Designing an antibody against an Actinomadura nuclear transport factor 2 family protein

The surface this antibody covers spans two helices, their adjoining loops and neighbouring strands on a nuclear transport factor 2 family protein from Actinomadura. It mixes hydrophobic side chains, charged groups and exposed backbone.

Target sequence: MTNKEIVQRALAELLTTGSTEGLRPLLSEGFVHHRPDASSTRDEWLAAVEAALTPLAGMEVEIGHLLADGEHVVLHTRRRIPDGPEIAVVDIWRIDDGLLAEAWEIIEPLAQAQTNLTWWAPTPTPAPAR

Starting antibody Fv: VH: QVQLQESGPGLVAPSQSLSITCTVSGFSLTSLLVNWVRQPPGKGLEWLGMILFDDYIEYNSALKSRLSISKDNSKSQVFLKMNSLHTDDTARYYCARTGLAAREYWGQGTTVTVSS VL: DIVLTQSPASLSASVGETVTITCRASGNVNKAVAWYQQKQGKSPQLLVYYTSRLADGVPSRFSGSGSGTQYSLKINSLQPDDFGSYYCQHRYSVPFTFGGGTKLEIK

A model of the two together, with the target as the first chain:
Amino acid sequence: MTNKEIVQRALAELLTTGSTEGLRPLLSEGFVHHRPDASSTRDEWLAAVEAALTPLAGMEVEIGHLLADGEHVVLHTRRRIPDGPEIAVVDIWRIDDGLLAEAWEIIEPLAQAQTNLTWWAPTPTPAPAR
Amino acid sequence: QVQLQESGPGLVAPSQSLSITCTVSGFSLTSLLVNWVRQPPGKGLEWLGMILFDDYIEYNSALKSRLSISKDNSKSQVFLKMNSLHTDDTARYYCARTGLAAREYWGQGTTVTVSS
Amino acid sequence: DIVLTQSPASLSASVGETVTITCRASGNVNKAVAWYQQKQGKSPQLLVYYTSRLADGVPSRFSGSGSGTQYSLKINSLQPDDFGSYYCQHRYSVPFTFGGGTKLEIK
């Protein structure tokens, strides 16, 4: 089973069962999930994913890229709730010994994408107008 | 919003092949997971296989030697092909999409009759 | 392959009654059991997933339970619209097999 297929299997488990219980054996005991500003243990992350399943019901996920290099797999998606917000997401997974060992998630809301460029204009006045 | 529609040959002779097209609208086929299920007349449901993004396909082992699942993202279509047809392959064939939190969308199904 | 044995194969009941349909798996399916309702001429409709979680829009008079190899669907206060066929399915391992079905007839 390739590292790319290991990630796809984890997605399939979540979708087919509708629960995070099937994900637990696919994650290493020391699994850590990273947001830019915080990290979660395996159990904390699984609880967060489980809690999100109902509020995100009906979310559409479009895979832009699924790439693998060495131990890492990159999943690039666009996600949208019908008549609701749209986000671009990059998930980077590290596989170790056939298990998901670590993940990094970057989320950019499309509604805010243009205004997020203000860090390219570090004057006292935020200036998106270029 | 989300719709799936199966189209197939209707009537097919034994030993020939069938191809069924599932046309999807309201979401991209680079979306997550599509299942194929069939139901013979007056009988129960049989899971045939699934496809998750082009690279990940699983088949019912009893039918694996005769089944092929594929898709064309640009046409929003998923395909089921079955070779070496037998009269027991007469059934209504469904495609179904599974989303988060048990959001399922089913096509209306298409009947394939293997006869004559 | 895990085989699901569903019982009863058919069931007659009156409006307002409570009925229970059972599903026995030939091996542990770790709660990955779904229940479907199918009315004649229609596509299957998911009622319950992961043993006991109701699908979107399903009335709370439907409930699922079980663990290991033993699972059940309970329908409280049976309504006329509940007649049709019911199927369990496991989603633990490929193939995701279905039970043989239960035909529920309302008297």

Every structure and binding effect described here is predicted by computation, not measured. Numbering runs sequentially along each chain, not by an antibody scheme, and antibody residues are marked heavy or light. Each mutant is made from and compared with the template, the best design so far.

1. Q: What does heavy F53Q + L100A do? A: Predicted binding is much weaker. In the template, heavy F53 in CDR-H2 rests against target I63 and L66, and heavy L100 in CDR-H3 against target L14, L15 and M59. The mutant has no reliable modelled placement. Removing hydrophobic surface is a likely cause, though either swap could be responsible.

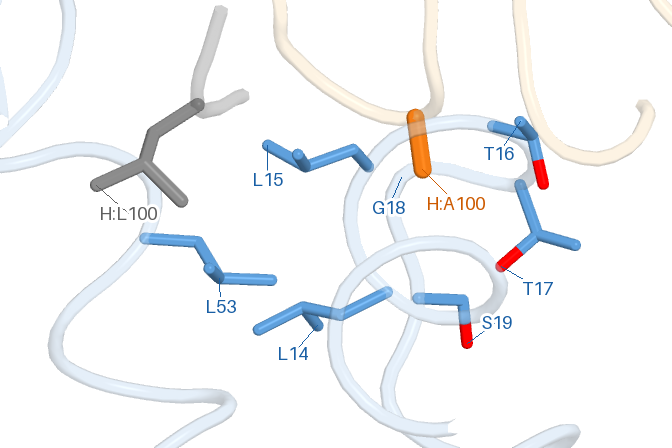
Heavy L100A is overlaid on the template's pose near target L14 and L15, with the old side chain gray, the new one orange and target residues blue. Dashes in these pictures mark polar contacts in a single prediction; the text counts only contacts that most of the models share.

2. Q: How does heavy S28Q + G99I fare? A: It comes out behind in the prediction. In CDR-H3, isoleucine reaches target G58 and E60, where glycine only grazed target L15. In CDR-H1, glutamine keeps little of serine's contact with target E62. The salt bridge from heavy R97 to target E60 also goes, and these losses may outweigh the added CDR-H3 contacts.

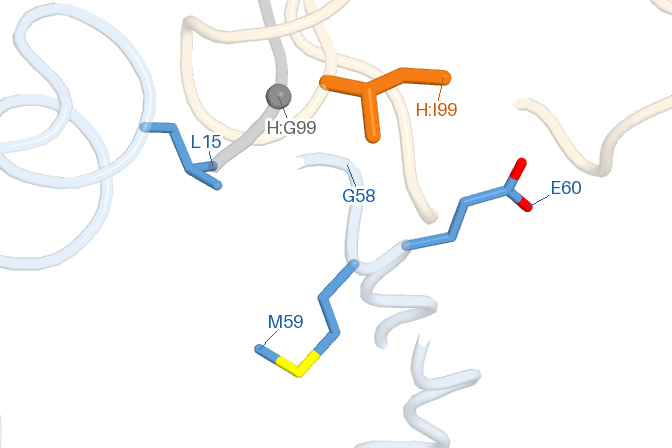
Heavy G99I is shown with target L15, G58, M59 and E60.

3. Q: What about heavy L100I + light R53K? A: Predicted binding is stronger, and both swaps enter the template. Heavy I100 still touches target M59 but trades target L14 and L15 for L56. Light K53 in CDR-L2 preserves arginine's hydrogen bond to the target G18 backbone and salt bridge with target E50. Isoleucine's shape may suit the hydrophobic patch better, but neither swap is tested alone.

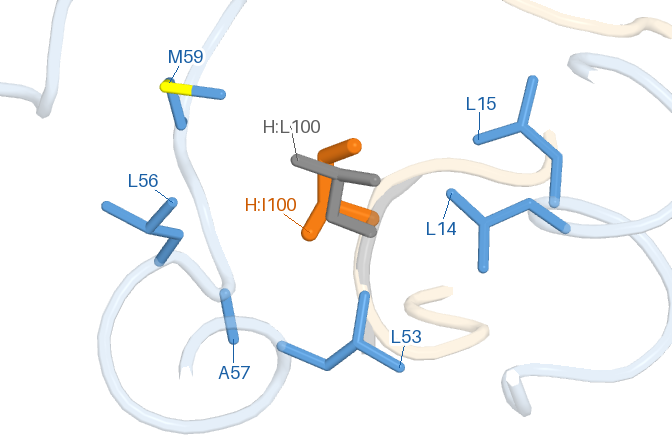
Heavy L100I appears among target L14, L15, L56 and M59.

4. Q: Where does heavy F53E + G99L + A102N + light A55I land? A: Ahead in the prediction, so all four carry forward. Heavy L99 lies against target G58 and E60, and heavy N102 hydrogen-bonds to the backbone of target L15 and T16, which alanine's methyl group cannot do. Heavy E53 keeps only target I63 from phenylalanine's broader patch, while light position 55 stays off the target. The CDR-H3 gains plausibly offset losing heavy R97's salt bridge, although heavy S28 also gains hydrogen bonds to target E60 and R80.

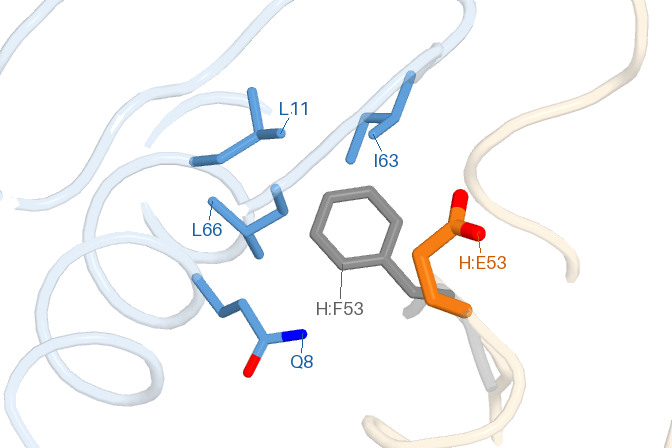
Heavy F53E is drawn with target Q8, L11, I63 and L66.

5. Q: What follows from heavy L29N + light K53E? A: The mutant falls far behind in the prediction, with no dependable complex. In the template, heavy L29 in CDR-H1 nestles against target strand residues E60, E62, R78, R79 and R80. Asparagine offers less hydrophobic surface there, while light E53 would put a negative charge beside target E50. Either could be costly.

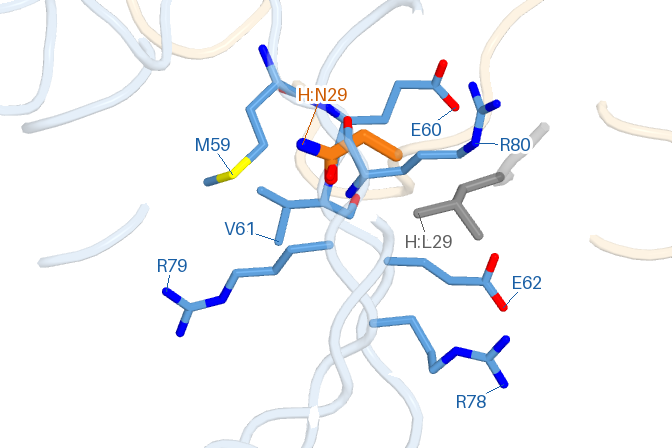
Heavy L29N is overlaid on the template's pose beside target E60, E62, R78 and R80.

6. Q: How does heavy F27W + L29F + D55R + L99I compare? A: Its predicted binding is weaker. Heavy W27 adds contact with target R80 and heavy I99 with target M59, but heavy F29 loses leucine's hold on the strands. In CDR-H2, heavy R55 replaces a salt bridge to target K4 with a like-charge encounter. Those setbacks probably dominate, even though heavy R97 regains its salt bridge.

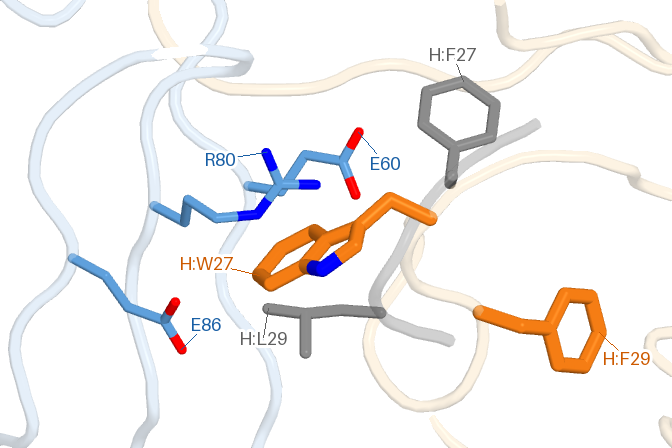
Heavy L29F + F27W is shown near target E60, R80 and E86, with the template overlaid on the mutant's pose.

7. Q: What happens with heavy S28T + L52G? A: Predicted binding is far weaker, and the antibody's placement becomes uncertain. In the template, heavy S28 hydrogen-bonds to target E60 and R80, and heavy L52 in CDR-H2 leans on target Q8 and L11. Threonine's extra methyl might crowd the first site, while glycine removes the side chain at the second and may loosen the loop.

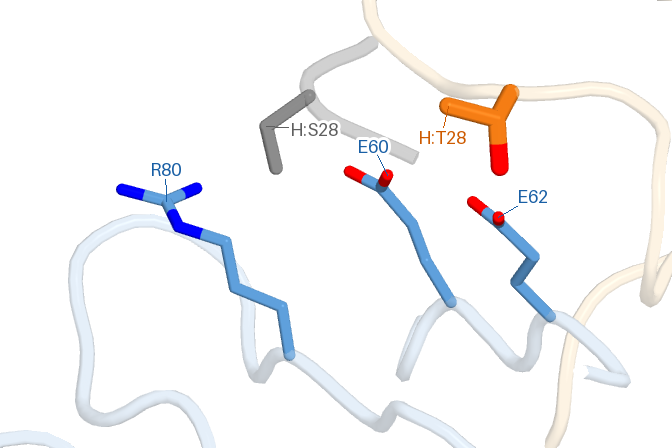
Heavy S28T is overlaid on the template's pose by target E60, E62 and R80.

8. Q: And heavy L99W + light R91L? A: This pair comes out far behind in the prediction. With no trustworthy pose, the reasons are guesses. Tryptophan may be too large for leucine's place against target G58 and E60. In CDR-L3, a leucine side chain cannot supply light R91's hydrogen bond to the target T16 backbone.

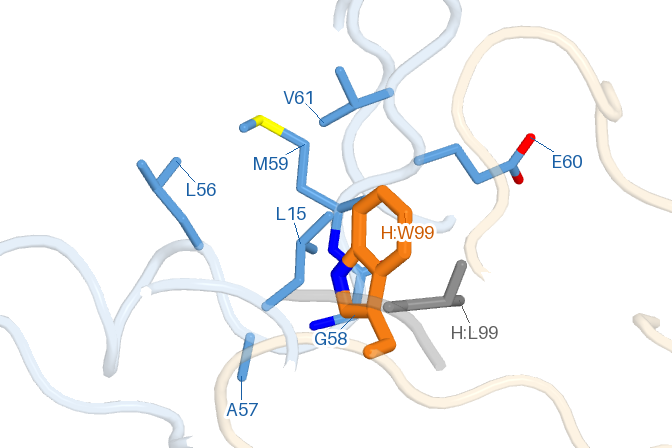
Heavy L99W is overlaid on the template's pose near target G58, M59 and E60.

9. Q: What is the effect of heavy L33W + L52D + L99I + light Y92R? A: Much weaker predicted binding, with no convincing placement. In the template, heavy L33 touches target L15 and heavy L52 touches target Q8 and L11, so bulk or charge may disturb packing along this helix. Heavy I99 changes the branching beside target G58 and E60, and light Y92 has no stable contact to lose. The effects cannot be separated.

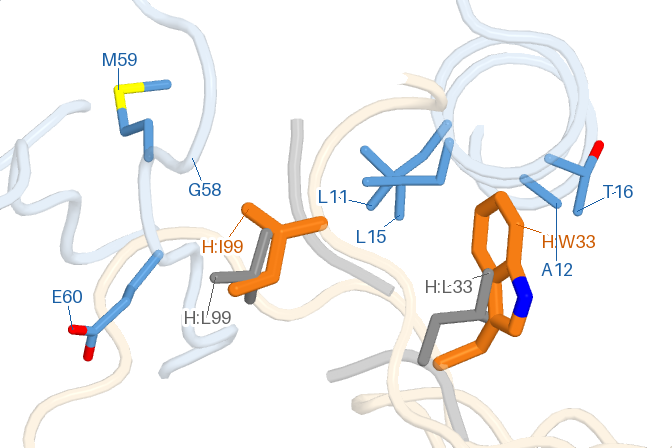
Heavy L99I + L33W is overlaid on the template's pose with target L11, L15, G58 and E60.

10. Q: How does heavy S28H + light K53M turn out? A: The prediction puts it behind. Histidine retains most of serine's interactions, giving up the side-chain hydrogen bond to target E60. Uncharged methionine loses both the salt bridge with target E50 and the hydrogen bond to target G18, which makes the light swap the likelier cause.

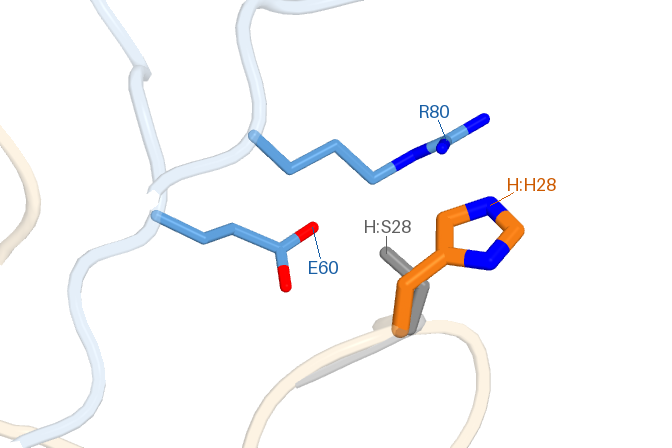
Heavy S28H is shown beside target E60 and R80.

11. Q: What comes of heavy V34F + D54E? A: It comes out ahead in the prediction and becomes the template. Neither position touches the target consistently, before or after, but heavy R97 recovers its salt bridge with target E60. The swaps may adjust how the loops sit; their own contacts do not explain the result.

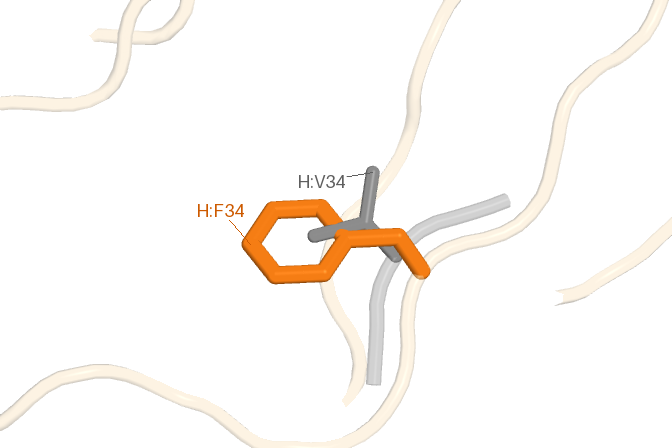
Heavy V34F is shown with no target residue close enough to draw.

12. Q: Where does heavy L29Y + T98M + A101L + light R91H stand? A: Far behind in the prediction. Heavy Y29 adds a hydrogen bond to target E86, heavy M98 reaches target T16, heavy L101 reaches target T54, and light H91 keeps arginine's contacts. Elsewhere, heavy T30, L32 and R97 lose interactions with target E62, I63 and E60, respectively. The larger side chains may shift the antibody away from that strand.

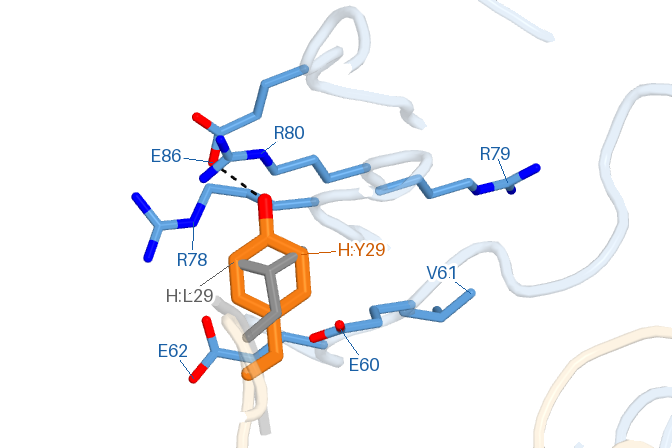
Heavy L29Y appears with target E60, E62, R78, R80 and E86.

13. Q: What does heavy N102Y + light Y50F bring? A: Predicted binding is much weaker. Heavy Y102 lies against target T17 and G18 but forfeits asparagine's hydrogen bonds to the target L15 and T16 backbone. Heavy S28 and L29 lose hydrogen bonds too. Light F50 in CDR-L2 still covers target S19 and E21, so suspicion falls mainly on the heavy swap.

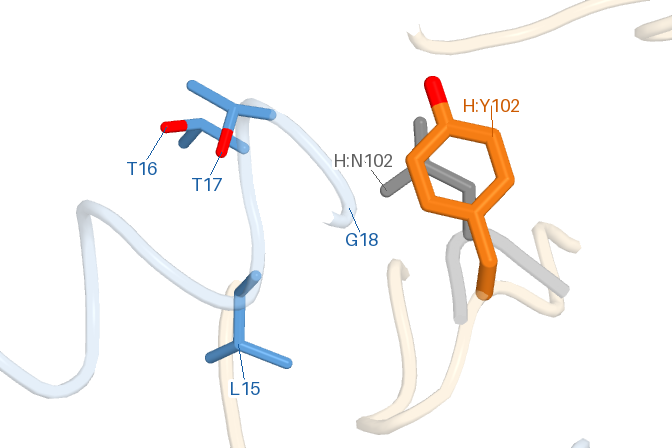
Heavy N102Y is drawn beside target L15, T16, T17 and G18.

14. Q: How about heavy D55E + light Y49R? A: The prediction places it far behind. Heavy E55 exchanges a hydrogen bond to target Q8 for a salt bridge with target K4, and light R49, in the framework, adds a hydrogen bond to the target G18 backbone. However, heavy S28, T30 and N102 lose hydrogen bonds to target R80, E62 and L15, suggesting that local gains cost the wider fit.

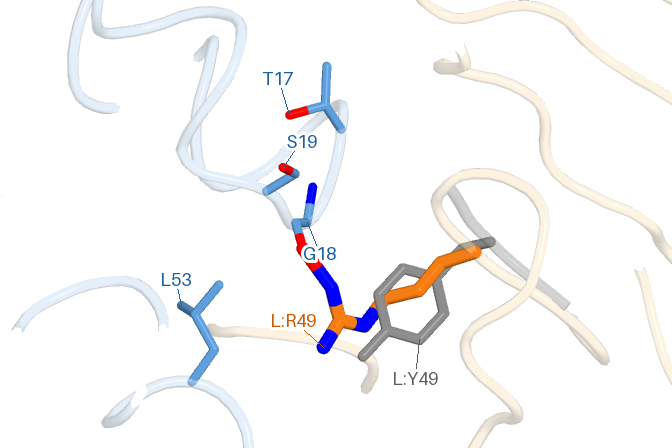
Light Y49R is shown with target T17, G18, S19 and L53.

15. Q: What results from heavy S28G + light Y50K? A: Weaker predicted binding. Light K50 turns tyrosine's packing against target E21 into a salt bridge, but neighbouring light K53 loses its hydrogen bond to target G18. Heavy G28 gives up serine's bonds to target E60 and R80, and heavy T30 loses its bond to target E62, perhaps because glycine makes CDR-H1 more flexible.

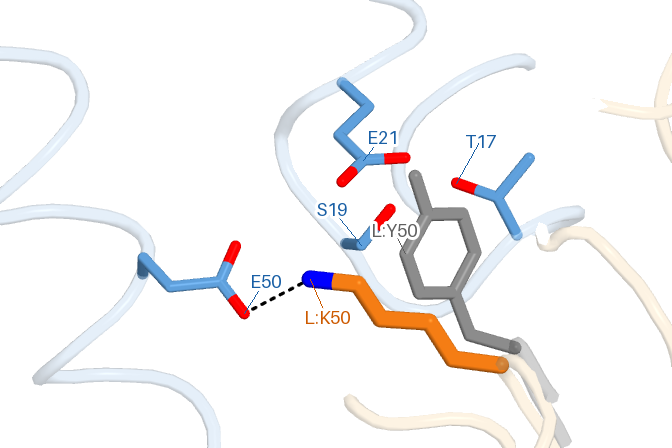
Light Y50K appears near target S19, E21 and E50.

The best design overall is mutant 11, which comes out far ahead of the start in the prediction and has a confidently modelled interface. It carries heavy V34F + F53E + D54E + G99L + L100I + A102N and light R53K + A55I.

Final sequence: VH: QVQLQESGPGLVAPSQSLSITCTVSGFSLTSLLFNWVRQPPGKGLEWLGMILEEDYIEYNSALKSRLSISKDNSKSQVFLKMNSLHTDDTARYYCARTLIANREYWGQGTTVTVSS VL: DIVLTQSPASLSASVGETVTITCRASGNVNKAVAWYQQKQGKSPQLLVYYTSKLIDGVPSRFSGSGSGTQYSLKINSLQPDDFGSYYCQHRYSVPFTFGGGTKLEIK

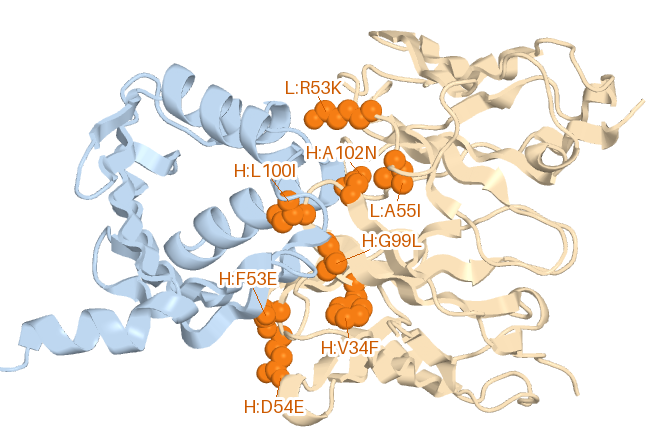
The whole final complex shows the target in pale blue and the antibody in pale orange, with side chains that differ from the start as orange spheres.

What does this target want from a binder? Because the swaps come in groups, each preference is an inference. Along the target's strands, the predictions favor small, polar heavy S28 and aliphatic heavy L29, in a loop that, with heavy T30, makes backbone hydrogen bonds to target E60 and E62. In CDR-H3, they favor medium hydrophobic side chains, heavy L99 and I100, against target L56, G58, M59 and E60. Heavy R97's salt bridge may help, but it does not decide outcomes alone.

Along the target's first helix, the predictions favor keeping heavy L33 and L52. Where that helix ends, they favor hydrogen-bond donors for the backbone of target L15, T16 and G18: heavy N102, light R91 and light K53, whose positive charge also pairs with target E50.

The predictions go against mutants that shrink the hydrophobic anchors, put aromatic bulk at heavy 29, 33, 99 or 102, remove the positive charge at light 53, or bring one near target K4. A new contact appears to be worth little when it costs the backbone hydrogen bonds already in place.